Mutating a nanobody against a putative head tail adaptor

The nanobody covered several strands and a neighbouring loop of its target, a putative head tail adaptor. This surface mixed hydrophobic side chains, basic residues and exposed backbone.

Target: MNVNPGELNKRIEIKTFDKKTGESILVRKCWAKITNTSGKEIIKNNVDIESVESRFLVRYSVIPVTKNMEIHFRDMIFDIQYTNEYGYSKQYVEILATFKDWNSK

Starting nanobody: QVQLVESGGGLVQPGGSLRLSCAASGFTINDNIMYWVRQAPGKGPEWLSHMEPKSNKTKYTDSVKGRFTISRDNAKNTLYLQMNSLKPDDTAVYYCVALSDKYFDLLYWGQGTQVTVSS

All structures and binding effects here were model predictions, and experiments might show otherwise. Numbering is sequential along each chain, with no antibody scheme.

Initially, the binder's Tyr35, His50 and Glu52 hydrogen-bonded to the target backbone at Leu26 and Val27. Its framework covered the target's Val62–Pro64 loop, and CDR3 lay along target Arg28–Trp31.

1. Checked in silico, Lys59→Tyr, Asp101→Glu and Leu107→Asp together looked like an upgrade. In CDR2, binder position 59 traded target Thr16 for Ile25. In CDR3, Asp101 had lacked a lasting contact, whereas Glu101 formed a salt bridge with target Arg11 and a backbone hydrogen bond to target Trp31. Leu107 had only grazed the target loop, but Asp107 hydrogen-bonded to that loop's Ser61 and Val62 backbone. No single mutation could be credited, and all three entered the running best.

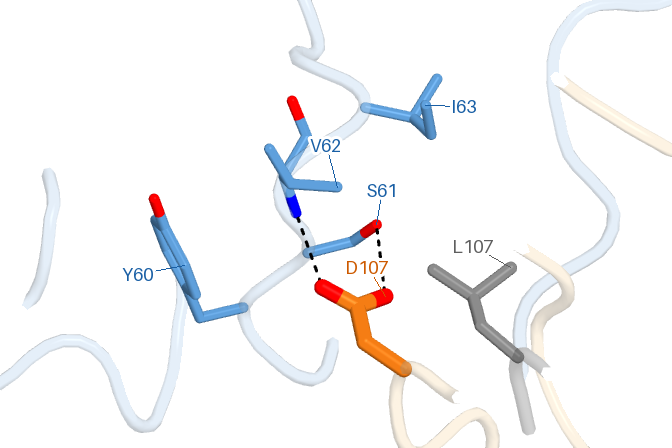
Leu107→Asp beside target Tyr60, Ser61, Val62 and Ile63, with the old side chain gray, the new one orange and target residues blue. The close-ups each come from a single predicted structure, whose polar contacts are dashed; some don't hold up in repeat predictions, and the text doesn't count them.

2. Relative to the running best, Lys102→Glu with Phe104→Gln seemed to favor complex formation in the model. CDR3 position 102 made no persistent contact either way, while Gln104 kept its predecessor's packing against target Trp31 but lost a backbone hydrogen bond to target Arg59. These contacts did not explain the gain, though a more negative loop may have suited the basic surface. Both mutations were kept.

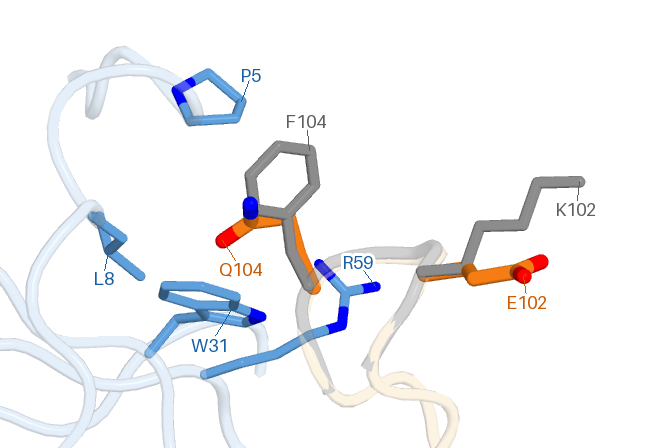
Phe104→Gln and Lys102→Glu with target Pro5, Leu8, Trp31 and Arg59.

3. Carrying Glu101→Arg, the modelled complex appeared less stable than the running best. Arginine preserved the contacts with target Trp31, but put a positive charge beside target Arg11 where the salt bridge had been. Attraction had probably become repulsion.

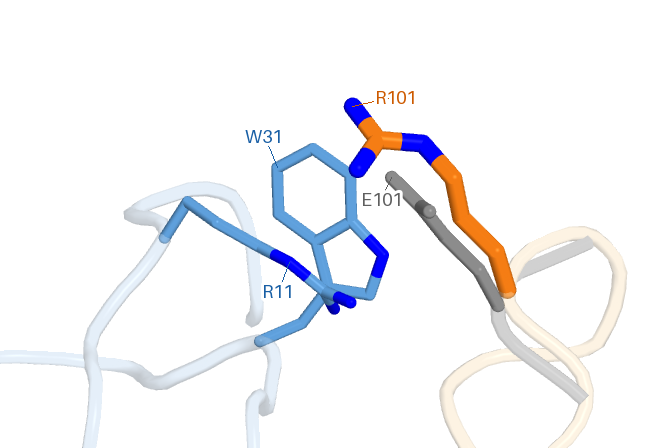
Glu101→Arg with target Arg11 and Trp31.

4. The mutant containing Leu99→Ser and Glu101→Asp was predicted to bind more loosely. In CDR3, Ser99 gave up leucine's packing against target Arg28. Asp101 still paired with target Arg11 but no longer reached target Trp31. Either shortened side chain could have been responsible.

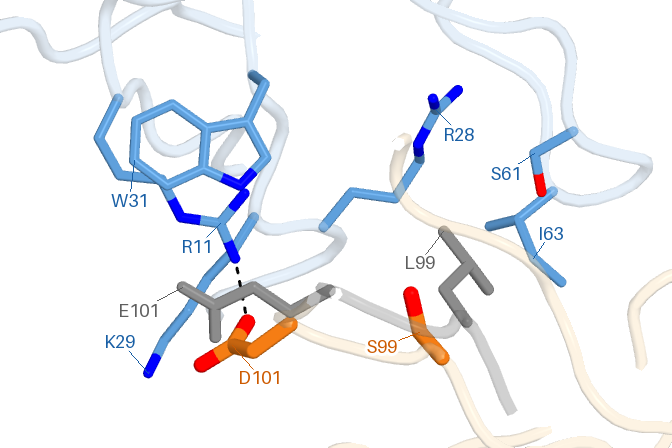
Glu101→Asp and Leu99→Ser with target residues including Arg11, Arg28 and Trp31.

5. With Ile33→Ser, Leu99→Arg and Tyr103→Val, affinity was expected to decrease. In CDR1, Ser33 lost isoleucine's hold on target Leu26 and Arg28. Arg99 found hydrogen bonds to target Ser61 and the Lys29 backbone, but sat near the like-charged target Arg28. Binder position 103 had hardly been engaged to begin with. Lost packing and repulsion plausibly outweighed the new bonds.

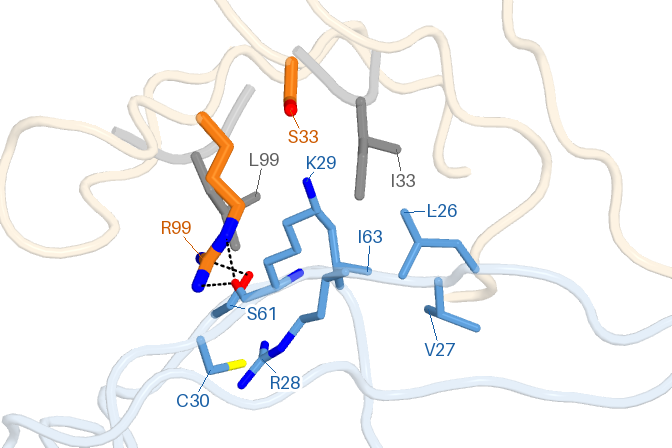
Leu99→Arg and Ile33→Ser with target Leu26–Cys30, Ser61 and Ile63.

6. Checked in silico, Tyr35→Trp with Asp105→His looked like a major downgrade. The mutant could not be placed reliably, leaving only the old contacts as clues. Tyr35, in CDR1, had bonded to the target Val27 backbone, and Asp105, in CDR3, to target Arg11 and the Trp31 backbone. Tryptophan added bulk without the hydroxyl and histidine removed the negative charge, so either could have hurt.

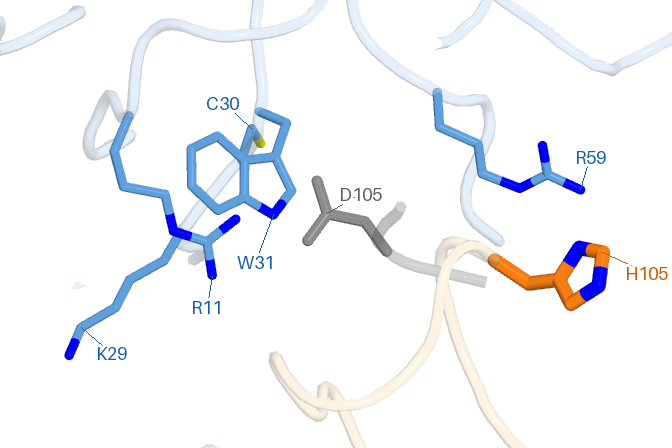
Asp105→His laid onto the earlier design's pose, with target residues including Arg11, Cys30 and Trp31.

7. Relative to the running best, Leu99→Ala, Ser100→Asp and Gln104→Tyr were predicted to disfavor complex formation. Ala99 lost target Arg28, Tyr104 lost target Trp31, and binder position 100 remained without a regular partner. The whole nanobody also shifted, taking its Ile33 off target Leu26 and Arg28, so the cost could not be traced to one side chain.

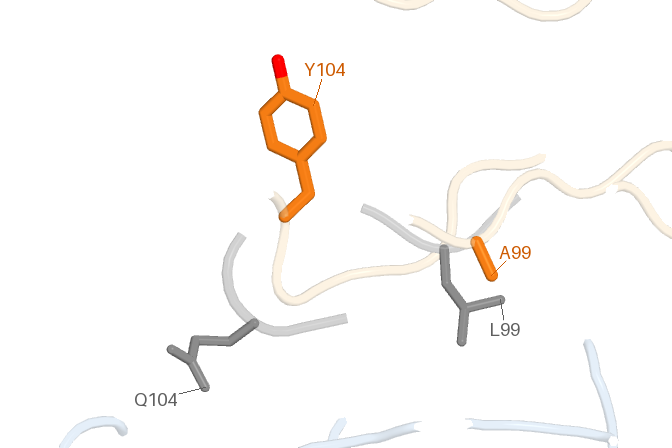
Gln104→Tyr and Leu99→Ala, with the old binder laid onto the new pose.

8. Carrying Tyr59→Lys, Gln104→Trp and Leu106→Arg, the computed complex appeared far less stable, with no dependable binding geometry. Previously, Tyr59 had rested on target Ile25 and Gln104 on target Trp31, while Leu106 had just brushed target Arg59. Two extra positive charges may have suited this basic surface poorly, although tryptophan's bulk was another candidate.

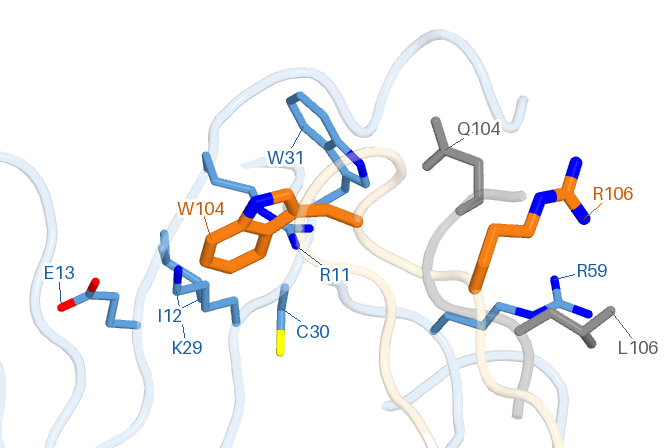
Gln104→Trp and Leu106→Arg laid onto the earlier design's pose, with target residues including Arg11, Trp31 and Arg59.

9. The mutant containing Tyr59→Lys, Glu101→Asp and Gln104→Tyr was predicted to bind much more loosely. Lys59 retained target Ile25 and added Thr16. Asp101 kept the salt bridge but let go of target Trp31, and Tyr104 left that ring for target Pro5 and Arg59. The binder's Trp47 also lost target Val27 and Ile63, suggesting that hydrophobic packing had suffered well beyond the mutated sites.

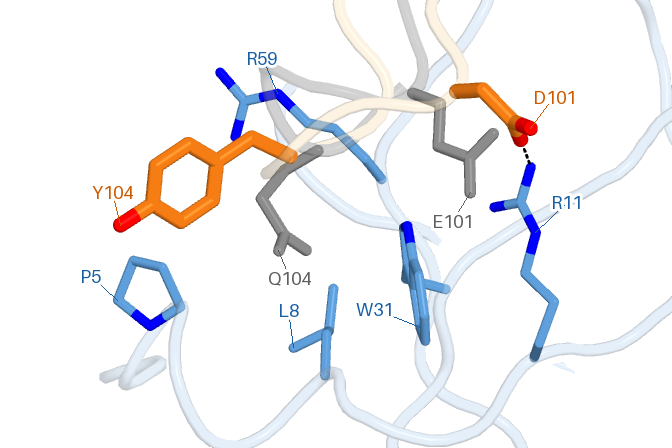
Gln104→Tyr and Glu101→Asp with target Pro5, Leu8, Arg11, Trp31 and Arg59.

10. With Glu101→Asp alone, affinity was expected to fall. The salt bridge to target Arg11 survived, but this position's packing and its backbone bond to target Trp31 did not, although the binder's Glu102 picked up a similar bond. Charge alone therefore seemed insufficient: glutamate's extra methylene probably let one residue serve both partners.

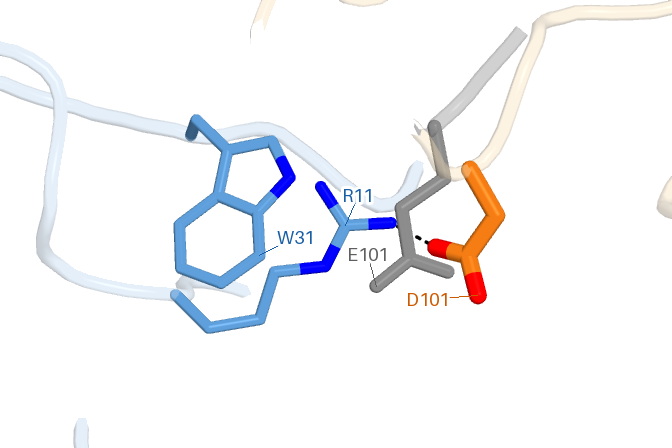
Glu101→Asp with target Arg11 and Trp31.

11. Checked in silico, Tyr59→Arg with Asp105→Ser looked like a downgrade. Arg59 of the binder lay against target Thr16 instead of Ile25. Ser105, short and neutral, lost the salt bridge to target Arg11 along with the contacts to target Cys30 and Trp31. That was a plausible cause, though neither mutation was tested alone.

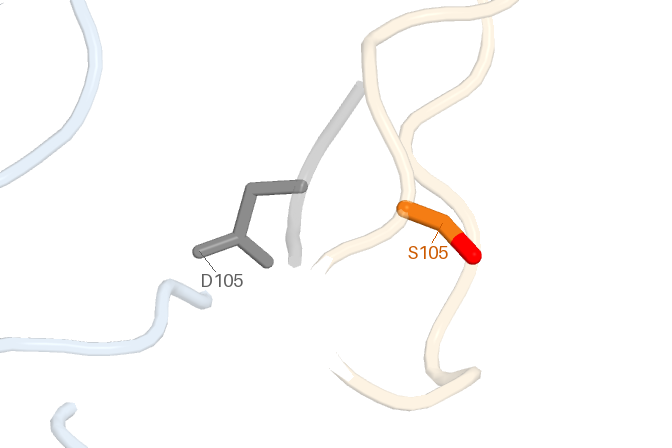
Asp105→Ser, with the old binder laid onto the new pose.

12. Relative to the running best, Tyr35→Phe seemed to strongly disfavor complex formation in the model. Phenylalanine still touched target Ile63 but lost both the packing against target Val27 and the hydrogen bond to its backbone. Since only a hydroxyl had been removed, that group apparently anchored the ring to the target strand.

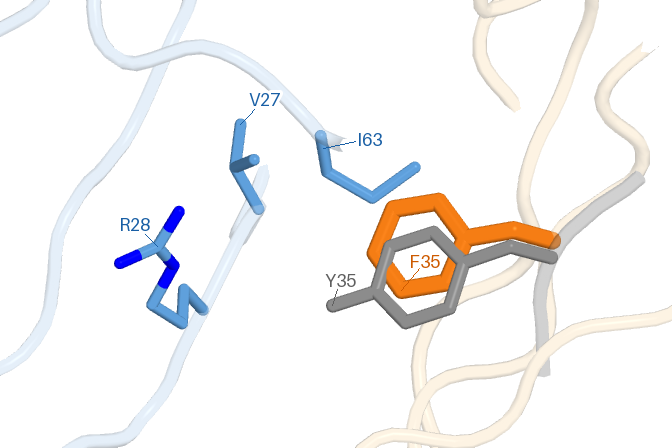
Tyr35→Phe with target Val27, Arg28 and Ile63.

13. Carrying Tyr35→Leu and Lys57→Tyr, the modelled complex appeared much less stable, and its arrangement was uncertain. Leucine could not supply tyrosine's hydrogen bond to target Val27, and CDR2 lost a positive charge that had lain against target Glu23. The phenylalanine result made binder position 35 the likelier culprit.

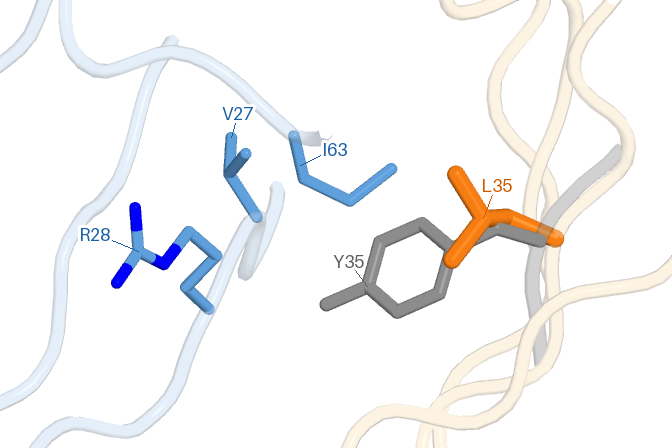
Tyr35→Leu laid onto the earlier design's pose, with target Val27, Arg28 and Ile63.

14. The mutant containing Leu99→Ile was predicted to bind more tightly. Isoleucine kept leucine's contact with target Arg28 and added target Ile63, so branching nearer the backbone probably fitted this space better. Nearby, the binder's Asp105 gained packing against target Trp31 and Arg59, while its Gln104 came off Trp31. This became the running best.

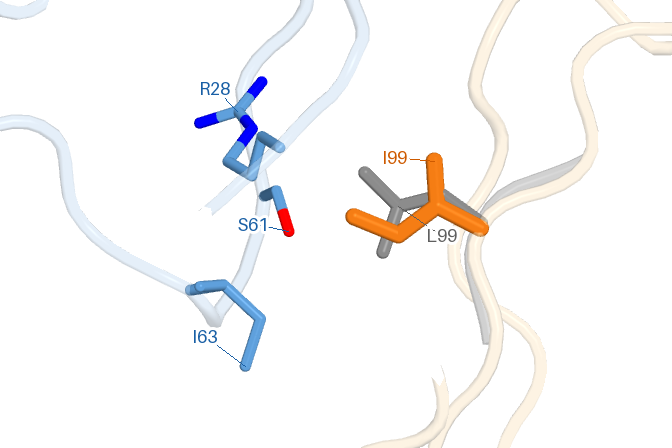
Leu99→Ile with target Arg28, Ser61 and Ile63.

15. With Tyr35→Leu, Glu52→Asp and Tyr59→Phe, affinity was expected to drop sharply. No trustworthy structure emerged. Tyr35 and Glu52 had bonded to the target backbone at Val27 and Leu26, and Tyr59 had covered target Ile25. Removing one bonding group and shortening the other may have released the strand.

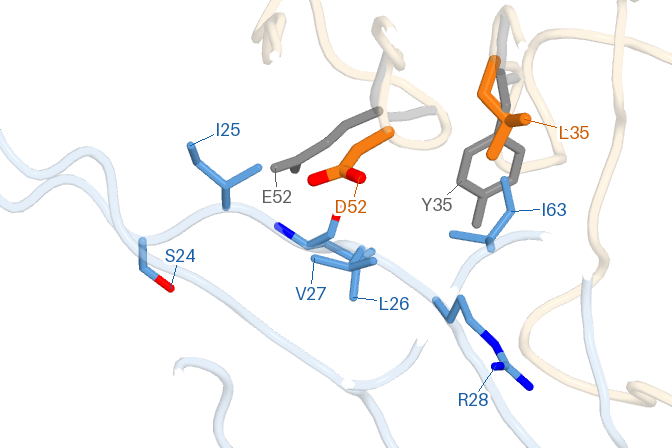
Tyr35→Leu and Glu52→Asp laid onto the earlier design's pose, with target Ser24–Arg28 and Ile63.

16. Checked in silico, Tyr35→Phe with Tyr59→Ser looked like a severe downgrade, and the nanobody's position was unresolved. The hydroxyl that had bonded to target Val27 was again missing, and serine offered little to replace a ring against target Ile25. Tyr35→Phe had been very costly alone, so serine's share remained unclear.

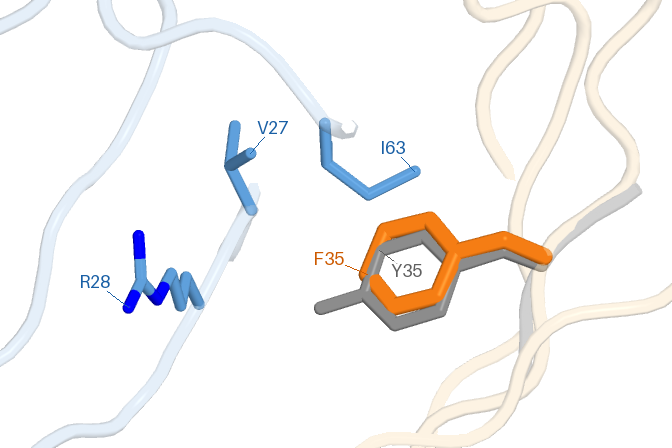
Tyr35→Phe with target Val27, Arg28 and Ile63.

The best design overall was mutant 14, predicted to bind far better than the start. It carried Lys59→Tyr, Leu99→Ile, Asp101→Glu, Lys102→Glu, Phe104→Gln and Leu107→Asp.

Final nanobody: QVQLVESGGGLVQPGGSLRLSCAASGFTINDNIMYWVRQAPGKGPEWLSHMEPKSNKTYYTDSVKGRFTISRDNAKNTLYLQMNSLKPDDTAVYYCVAISEEYQDLDYWGQGTQVTVSS

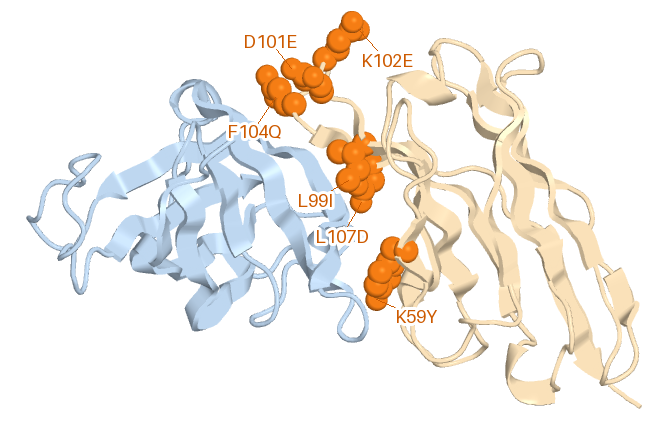
The final complex, with the target pale blue, the binder pale orange and side chains that differ from the start as orange spheres.

The predictions favored a binder that gripped the target's exposed backbone and met its Arg11 with acids. Single mutations gave the clearest preferences: tyrosine at binder position 35 for the target Val27 backbone, glutamate at 101 for target Arg11 and Trp31, and isoleucine at 99 between target Arg28 and Ile63.

Support was less direct for the binder's Asp105 at target Arg11, Asp107 at target Ser61, Ile33 on target Leu26 and Tyr59 on target Ile25, and for its Glu102 and Gln104, since these changed only in combinations. The binder's His50 and Glu52 also held the target Leu26 backbone, while its hydrophobic framework, including Trp47 and Trp109, covered the target's Val62–Pro64 loop. The changes to avoid in the binder were losing the hydroxyl at 35, shortening the acid or reversing the charge at 101 and, more tentatively, shrinking 99, neutralizing 105 or adding positive charge near the target's arginines.